An antibody Fv against a bacterial carrier domain

The surface this antibody covered was mostly helical, with short loops alongside, and it mixed exposed hydrophobic side chains with acidic ones. It belonged to a bacterial carrier domain-containing protein. All the structures and binding outcomes here came from computer prediction, and none was measured at the bench.

The target had this sequence: MSADPTLVAGGNLGEVVRQIVADVLMVPVARVQPTTELVMELGAESIDFLDVVFRLEQALGKKIPLSRWGDFVKERLAGQDLASGITTDIVREFAEHEAAVP

The antibody started out like this: VH: QVQLQESGPGLVKPSQTLSLTCTVSGYSITSGKLWNWIRQHPGKGLEWIGYILTSGLTVYNPSLKSRVTISRDTSKNQFSLKLSSVTAADTAVYYCARLRGEDSYWGQGTLVTVSS VL: DVVMTQSPLSLPVTLGQPASISCRSSQSVVDLLGVNKLEWFQQRPGQSPRLLIYGATNRASGVPDRFSGSGSGTDFTLKISRVEAEDVGVYYCYQILMLSATFGQGTKLEIK

Co-folded model of the target and the binder:
Amino acid sequence: MSADPTLVAGGNLGEVVRQIVADVLMVPVARVQPTTELVMELGAESIDFLDVVFRLEQALGKKIPLSRWGDFVKERLAGQDLASGITTDIVREFAEHEAAVP
Amino acid sequence: QVQLQESGPGLVKPSQTLSLTCTVSGYSITSGKLWNWIRQHPGKGLEWIGYILTSGLTVYNPSLKSRVTISRDTSKNQFSLKLSSVTAADTAVYYCARLRGEDSYWGQGTLVTVSS
Amino acid sequence: DVVMTQSPLSLPVTLGQPASISCRSSQSVVDLLGVNKLEWFQQRPGQSPRLLIYGATNRASGVPDRFSGSGSGTDFTLKISRVEAEDVGVYYCYQILMLSATFGQGTKLEIK
């Protein structure tokens, strides 16, 4: 199982993530910026992150257990308010992490 | 006021495909999430069949997954259930519902009988 | 697979007396924000289910205050402080945190 080399090597995973988030939350991509708070500003819920993960699976060509998203968020945002801390950049970081592992 | 209404044949023969449509009024299905099908066998409890998300992604009950398709037609504000290869064990009241906390709404339910 | 187990499955109650229904999940239903993704539904005879409680403890609009929900994680309770004749029906707990949504078996409340 391998990530799409074009997505990883070309450095466009951030744009792929922005578009995925925009499609899942039904908002214009212009509203999805690196520091946009997905929960507090765009109303994202737990089920929306399931949808994001499924779309990331398609983009990366691999399965991603939803528990890894939860674990990543808890570790990456340890000591911070999760509702305000889950930004587009956190999703991009997760996607990059997932693209780098087998 | 939001209303969900199931429609489709009340009698389906074994081995055929059960096909139901839920028409949503008073609310756009593209503005909401978690559009569900649930069934209830005679004298039994509720069994979740699956849902479709706003994005079009579907998630199904693992015990039914091989026979279930949920789809939507946003131009008609409808979502639909197809259950293939039915048997008498699929006889139930079928509900469409939006299940999302305080924004939960149920259809009236429609009985589908599978009988030759 | 999250299994939702209700107790009791049959609950005869005298009018005006309290009723208590237990729901246990095989896994925690708490999301990343600390919200219990646990709901209670009521199904009166011949009717569609309706929402009573969401987030384990929040009463839905129009639900009488004699209904209350409590619990966290894996153990949840629905209480009716004084049962009325209109409360006859089947009560279901429901989780929507995991990939597959799950209902409990139902608890049939009857007036004895």

Antibody residues are marked VH or VL and numbered sequentially along each chain; unmarked residues belong to the target. Each variant was compared with the parent sequence, the best design up to that point, and only a predicted improvement was carried forward.

We began in CDR-H2 with VH L53Y/L57R. VH Leu53 had rested on Ile47 and Asp51, and VH Leu57 on Asp51 and Phe54. This variant led to a loss of predicted affinity. The tyrosine kept the old partners, while the arginine touched only Phe54. Extra bulk or a charge beside that ring may have fitted poorly, but the two replacements could not be judged separately.

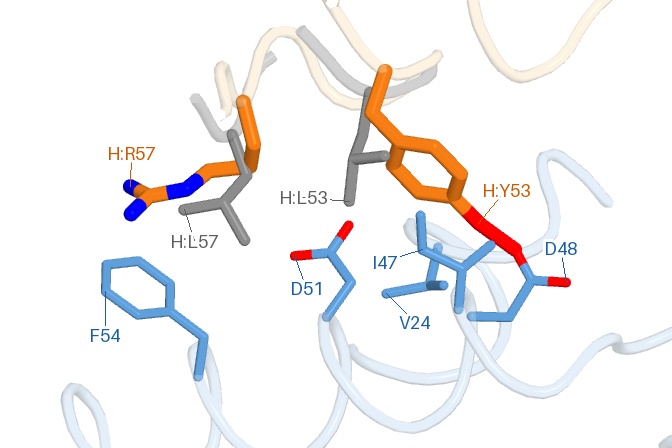
VH L53Y/L57R near Ile47, Asp51 and Phe54, with old side chains in gray, new ones in orange and target residues in blue. The close-ups each come from a single predicted structure, whose polar contacts are dashed; some don't hold up in repeat predictions, and the text doesn't count them.

In VH L34Y/L53P, both original leucines had leaned on Ile47, and VH Leu53 on Asp51 too. Against the target, this entry was a large predicted regression from the parent sequence. The model could not place the antibody reliably, so there were no contacts to read. Proline may have distorted the loop, or tyrosine may have crowded the interface.

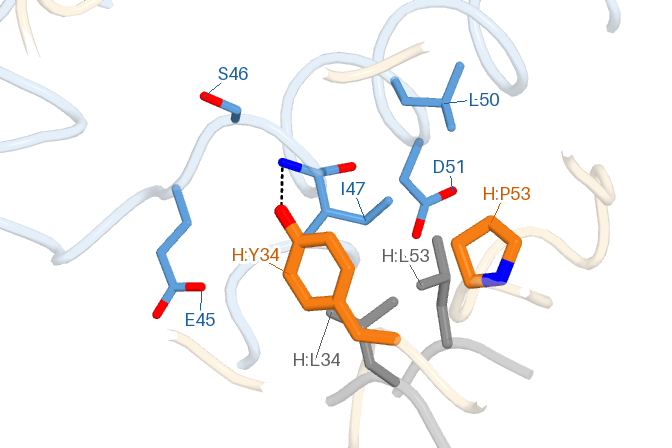
VH L34Y/L53P with Glu45, Ser46, Ile47, Leu50 and Asp51.

VH Y51I replaced a tyrosine that also lay against Ile47. The computation gave weaker binding. The isoleucine found no consistent partner, which suggested that hydrophobicity was not enough without the reach of the ring.

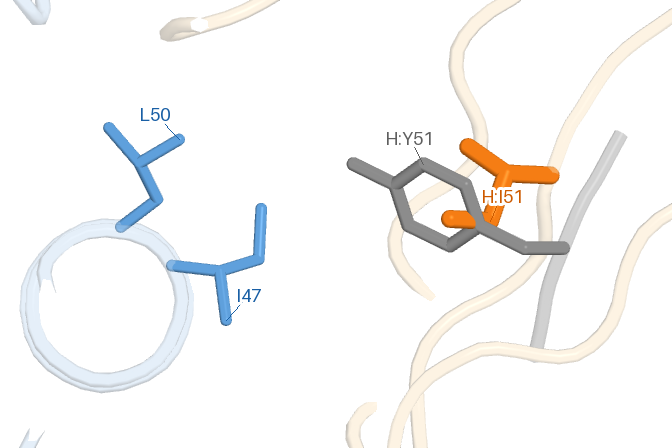
VH Y51I beside Ile47 and Leu50.

VH T30S removed a methyl group from a CDR-H1 residue that only grazed Met26. In the parent sequence, this seemed favorable to predicted binding, and it was carried forward. The serine still just grazed Met26, so local contacts did not explain the gain. Elsewhere, VL Leu33 traded Leu82 for Glu45 and VH Tyr51 lost its packing on Ile47, perhaps reflecting a small shift in pose.

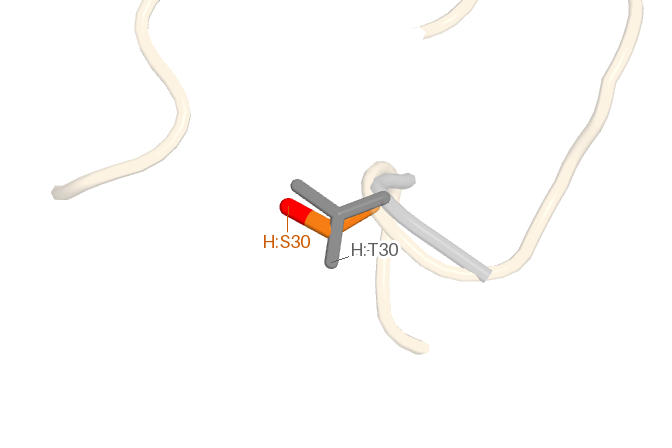
VH T30S, with the old binder laid onto the new pose and no target residue close enough to draw.

VH S55D changed a serine that hydrogen-bonded to Asp51 and sat against Phe54. With this replacement, affinity was predicted to fall steeply, and no dependable pose emerged. The likely reason was that a hydrogen-bond donor had given way to a negative charge facing the negative Asp51.

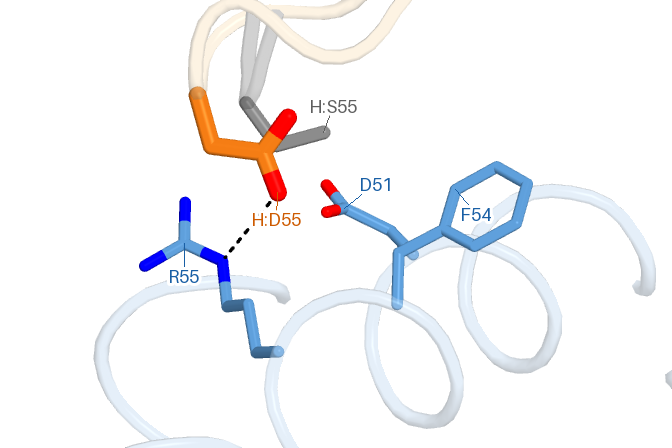
VH S55D near Asp51, Phe54 and Arg55.

VH K33L replaced a lysine that packed and formed a salt bridge with Asp48, and hydrogen-bonded to the backbone of Val24. In terms of predicted binding, the variant was essentially unchanged. The leucine merely brushed Met26. Perhaps the lysine's polar bonds had done little more than repay the cost of shedding water.

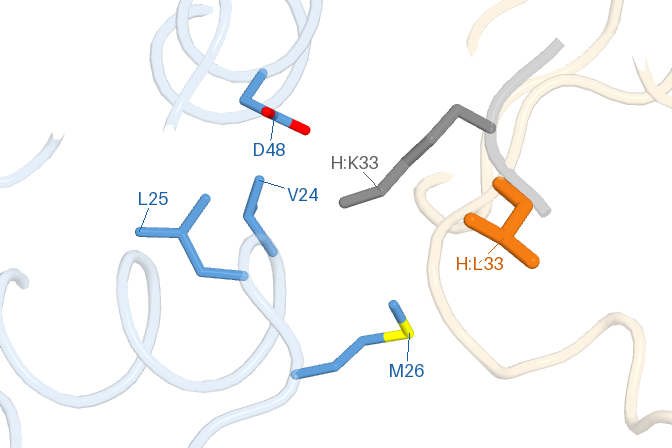
VH K33L among Val24, Leu25, Met26 and Asp48.

Next came VH T54V/S55G. VH Thr54 had only skimmed Arg55, while VH Ser55 had its bond to Asp51 and its contact with Phe54. Predicted affinity came out about level with the parent sequence. Both new residues lay lightly against Asp51 and Arg55, and the glycine against Phe54 as well. The serine's hydroxyl thus looked dispensable, at least in this pairing.

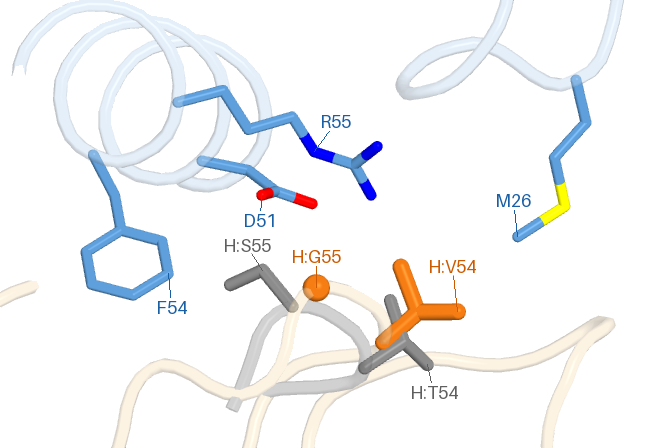
VH T54V/S55G with Met26, Asp51, Phe54 and Arg55.

Over in CDR-L1, VL L32Y replaced a leucine lying across Gly70, Val73, Lys74 and Leu82. This entry was a predicted improvement and became the parent sequence. The tyrosine packed instead on Ser46 and Trp69 and hydrogen-bonded to Trp69, while VL Leu33 gained contact with Ser46. A ring with a polar tip probably suited a site offering both aromatic surface and a hydrogen-bond partner.

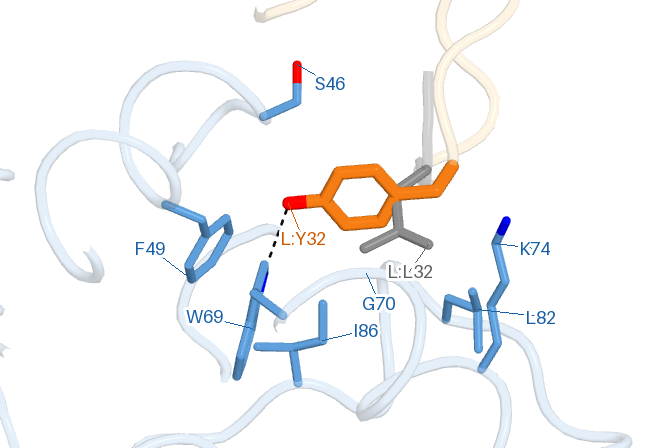
VL L32Y with Ser46, Phe49, Trp69, Gly70, Lys74 and Leu82.

In CDR-L3, VL M98D replaced a methionine that rested on Ser46. Computed binding was about the same, so the methionine stayed. The aspartate hydrogen-bonded to Ser46 and packed on it and Ile47, while VH Lys33 gained packing on Asp48 and lost its bond to Val24. The new hydrogen bond may only have offset the cost of partly burying a charge.

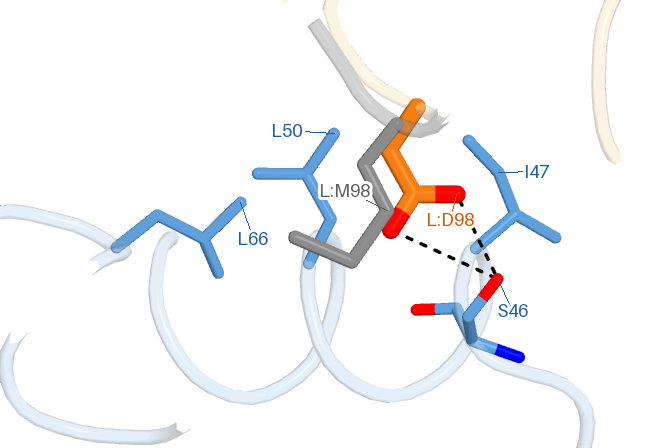
VL M98D near Ser46, Ile47, Leu50 and Leu66.

VH L34A shortened a leucine that by then had no consistent contact with the target. This seemed inconsequential for predicted binding. The alanine came only faintly into contact with Ile47, so there had apparently been little to lose.

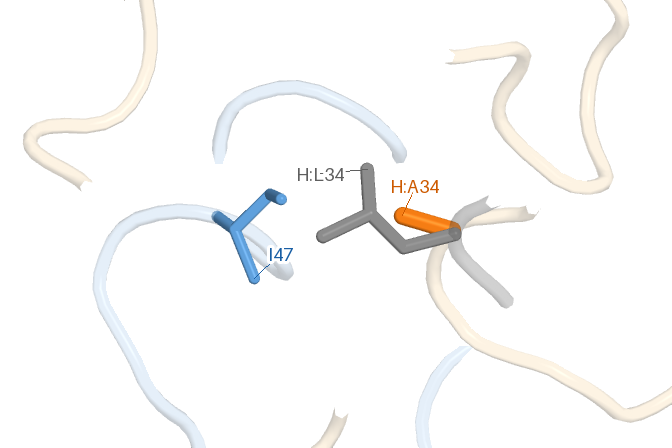
VH L34A beside Ile47.

VH L53S/S55G shrank two residues. VH Leu53 had covered Ile47, Leu50 and Asp51, and VH Ser55 had bonded to Asp51 and touched Phe54 and Arg55. With both replacements, affinity was expected to hold roughly steady. The new serine and the glycine backbone each hydrogen-bonded to Asp51, though VH Lys33 lost its salt bridge to Asp48. Polar bonding may have made up for the lost packing.

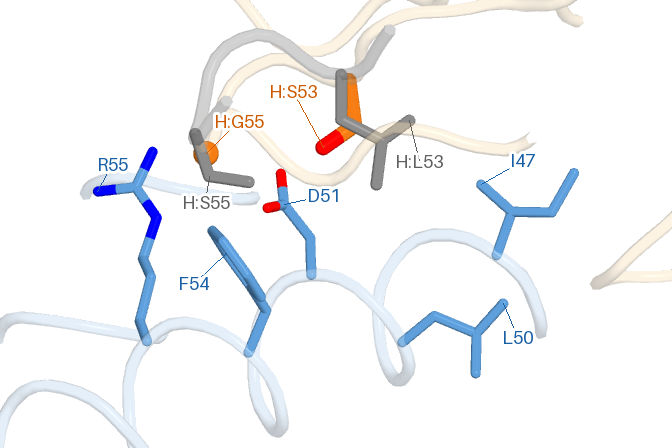
VH L53S/S55G with Ile47, Leu50, Asp51, Phe54 and Arg55.

VH L53N/S55T altered that same leucine and serine, with the same starting contacts. Predicted binding was impaired. Both new residues hydrogen-bonded to Asp51, and the threonine packed on Asp51 and Arg55, but the pair no longer packed on Ile47, Leu50 or Phe54. VH Lys33 also lost its bonds to Val24 and Asp48. These larger polar residues may have been harder to accommodate than serine and glycine.

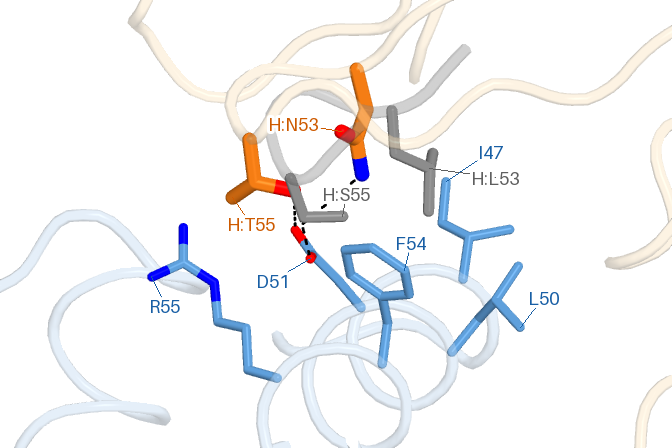
VH L53N/S55T with Ile47, Leu50, Asp51, Phe54 and Arg55.

VH T54N replaced a threonine at the fringe of Asp51 and Arg55. The result was near parity in predicted affinity. Asparagine touched the same residues just as lightly, consistent with a position that contributed little.

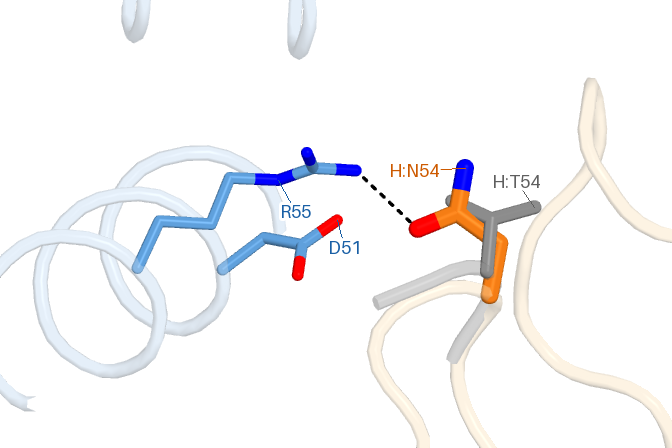
VH T54N near Asp51 and Arg55.

VL K37Y replaced a lysine that formed a salt bridge with Glu45. This entry was a predicted step back from the parent sequence. The tyrosine hydrogen-bonded to Ser46, including its backbone, and VH Lys33 lost its bond to Val24. Neutral hydrogen bonds apparently could not stand in for a positive charge beside Glu45.

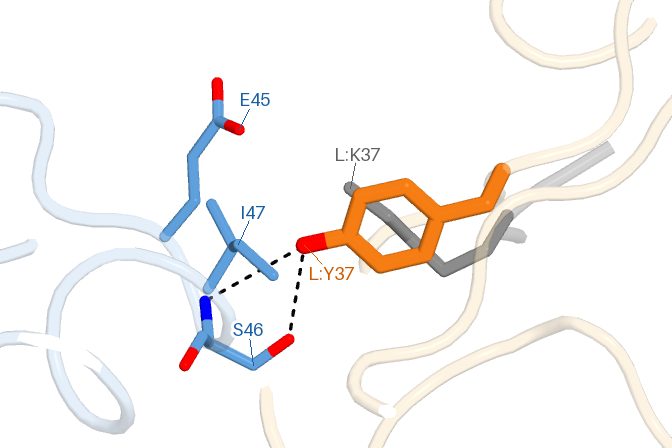
VL K37Y with Glu45, Ser46 and Ile47.

Then VH G32N was combined with VL M98D. The glycine had no regular partner, and the methionine rested on Ser46. The computation gave tighter binding, and both replacements entered the parent sequence. The asparagine packed on Met26 and the aspartate again packed and hydrogen-bonded with Ser46, while VH Lys33 lost its bonds to Val24 and Asp48. Since VL M98D alone had been neutral, the asparagine probably made the difference, though it may have needed the aspartate.

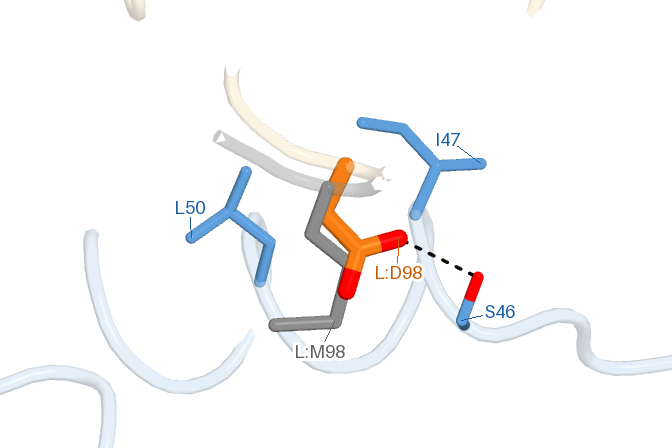
VL M98D near Ser46, Ile47 and Leu50.

VL D98S replaced that new aspartate, which touched and hydrogen-bonded to Ser46. It seemed to make little difference to predicted binding, and the aspartate was retained. The serine only grazed Ile47, further suggesting that a bond to Ser46 from this position was optional.

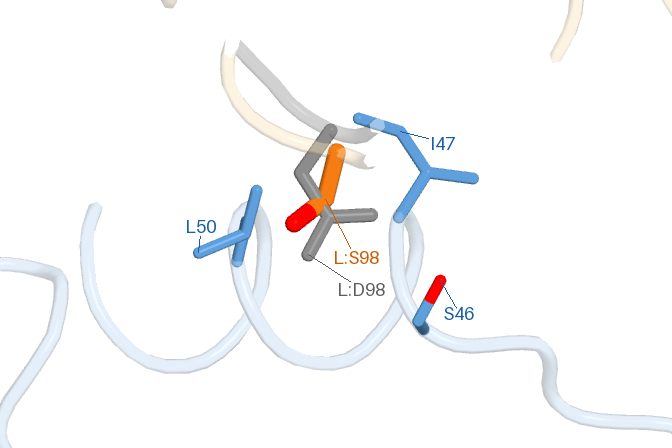
VL D98S near Ser46, Ile47 and Leu50.

VL D31E lengthened an aspartate that also packed and hydrogen-bonded with Ser46. With this replacement, affinity was predicted to fall. The glutamate kept the packing but lost the hydrogen bond. Its charge was the same, so the extra methylene had probably pushed the carboxylate out of position.

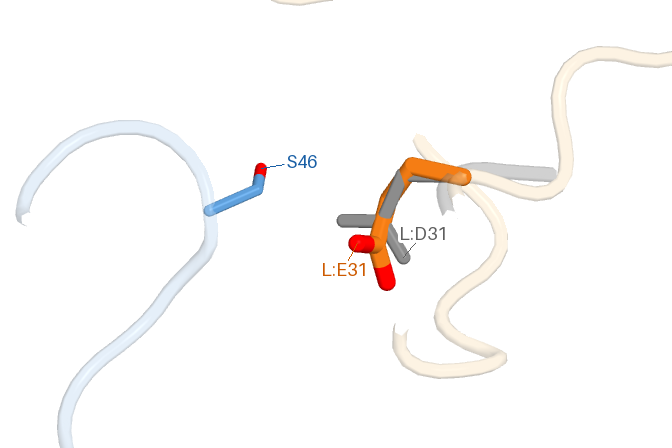
VL D31E beside Ser46.

The best design therefore carried VH T30S/G32N and VL L32Y/M98D. Its predicted binding was far better than at the start, and its interface was modelled with confidence.

Its sequence was: VH: QVQLQESGPGLVKPSQTLSLTCTVSGYSISSNKLWNWIRQHPGKGLEWIGYILTSGLTVYNPSLKSRVTISRDTSKNQFSLKLSSVTAADTAVYYCARLRGEDSYWGQGTLVTVSS VL: DVVMTQSPLSLPVTLGQPASISCRSSQSVVDYLGVNKLEWFQQRPGQSPRLLIYGATNRASGVPDRFSGSGSGTDFTLKISRVEAEDVGVYYCYQILDLSATFGQGTKLEIK

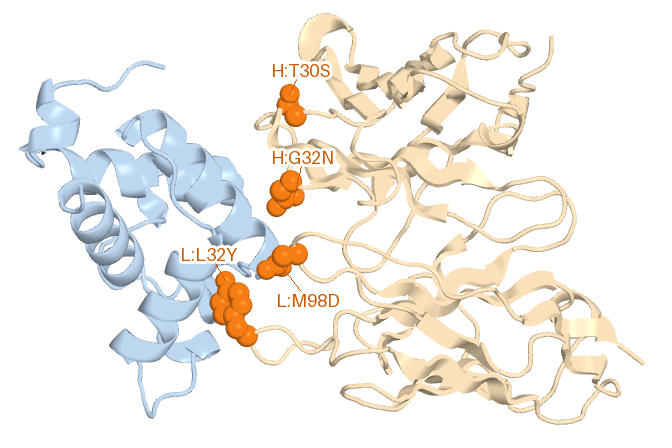
The final complex, with the target in pale blue, the binder in pale orange and side chains that differ from the start as orange spheres.

So what did this target want? Around Ser46 and Trp69, the predictions favored a short carboxylate at VL 31 and a tyrosine at VL 32. They favored a positive charge facing Glu45, supplied by VL Lys37. VH Arg100 also paired with Glu45 and Asp48 in the final model, though it was never varied.

On the hydrophobic surface, they favored the long aromatic reach of VH Tyr51 toward Ile47. Leucines at VH 53, VH 57, VL 33 and VL 99 covered Ile47, Phe54, Phe49 and Leu50, although the VL pair went untested and VH 53 accepted serine alongside a glycine at VH 55. Facing Asp51, VH 55 did best when small and uncharged. Near Met26, the favored design had serine at VH 30 and asparagine at VH 32. Lysine at VH 33 and leucine at VH 34 proved dispensable, and VH 54 and VL 98 tolerated the alternatives tried.

Above all, the predictions argued against a negative charge at VH 55, and also against lengthening VL Asp31, removing the charge of VL Lys37 or giving up the ring of VH Tyr51. The pairs VH L34Y/L53P, L53Y/L57R and L53N/S55T were disfavored too, although blame within each pair remained unresolved.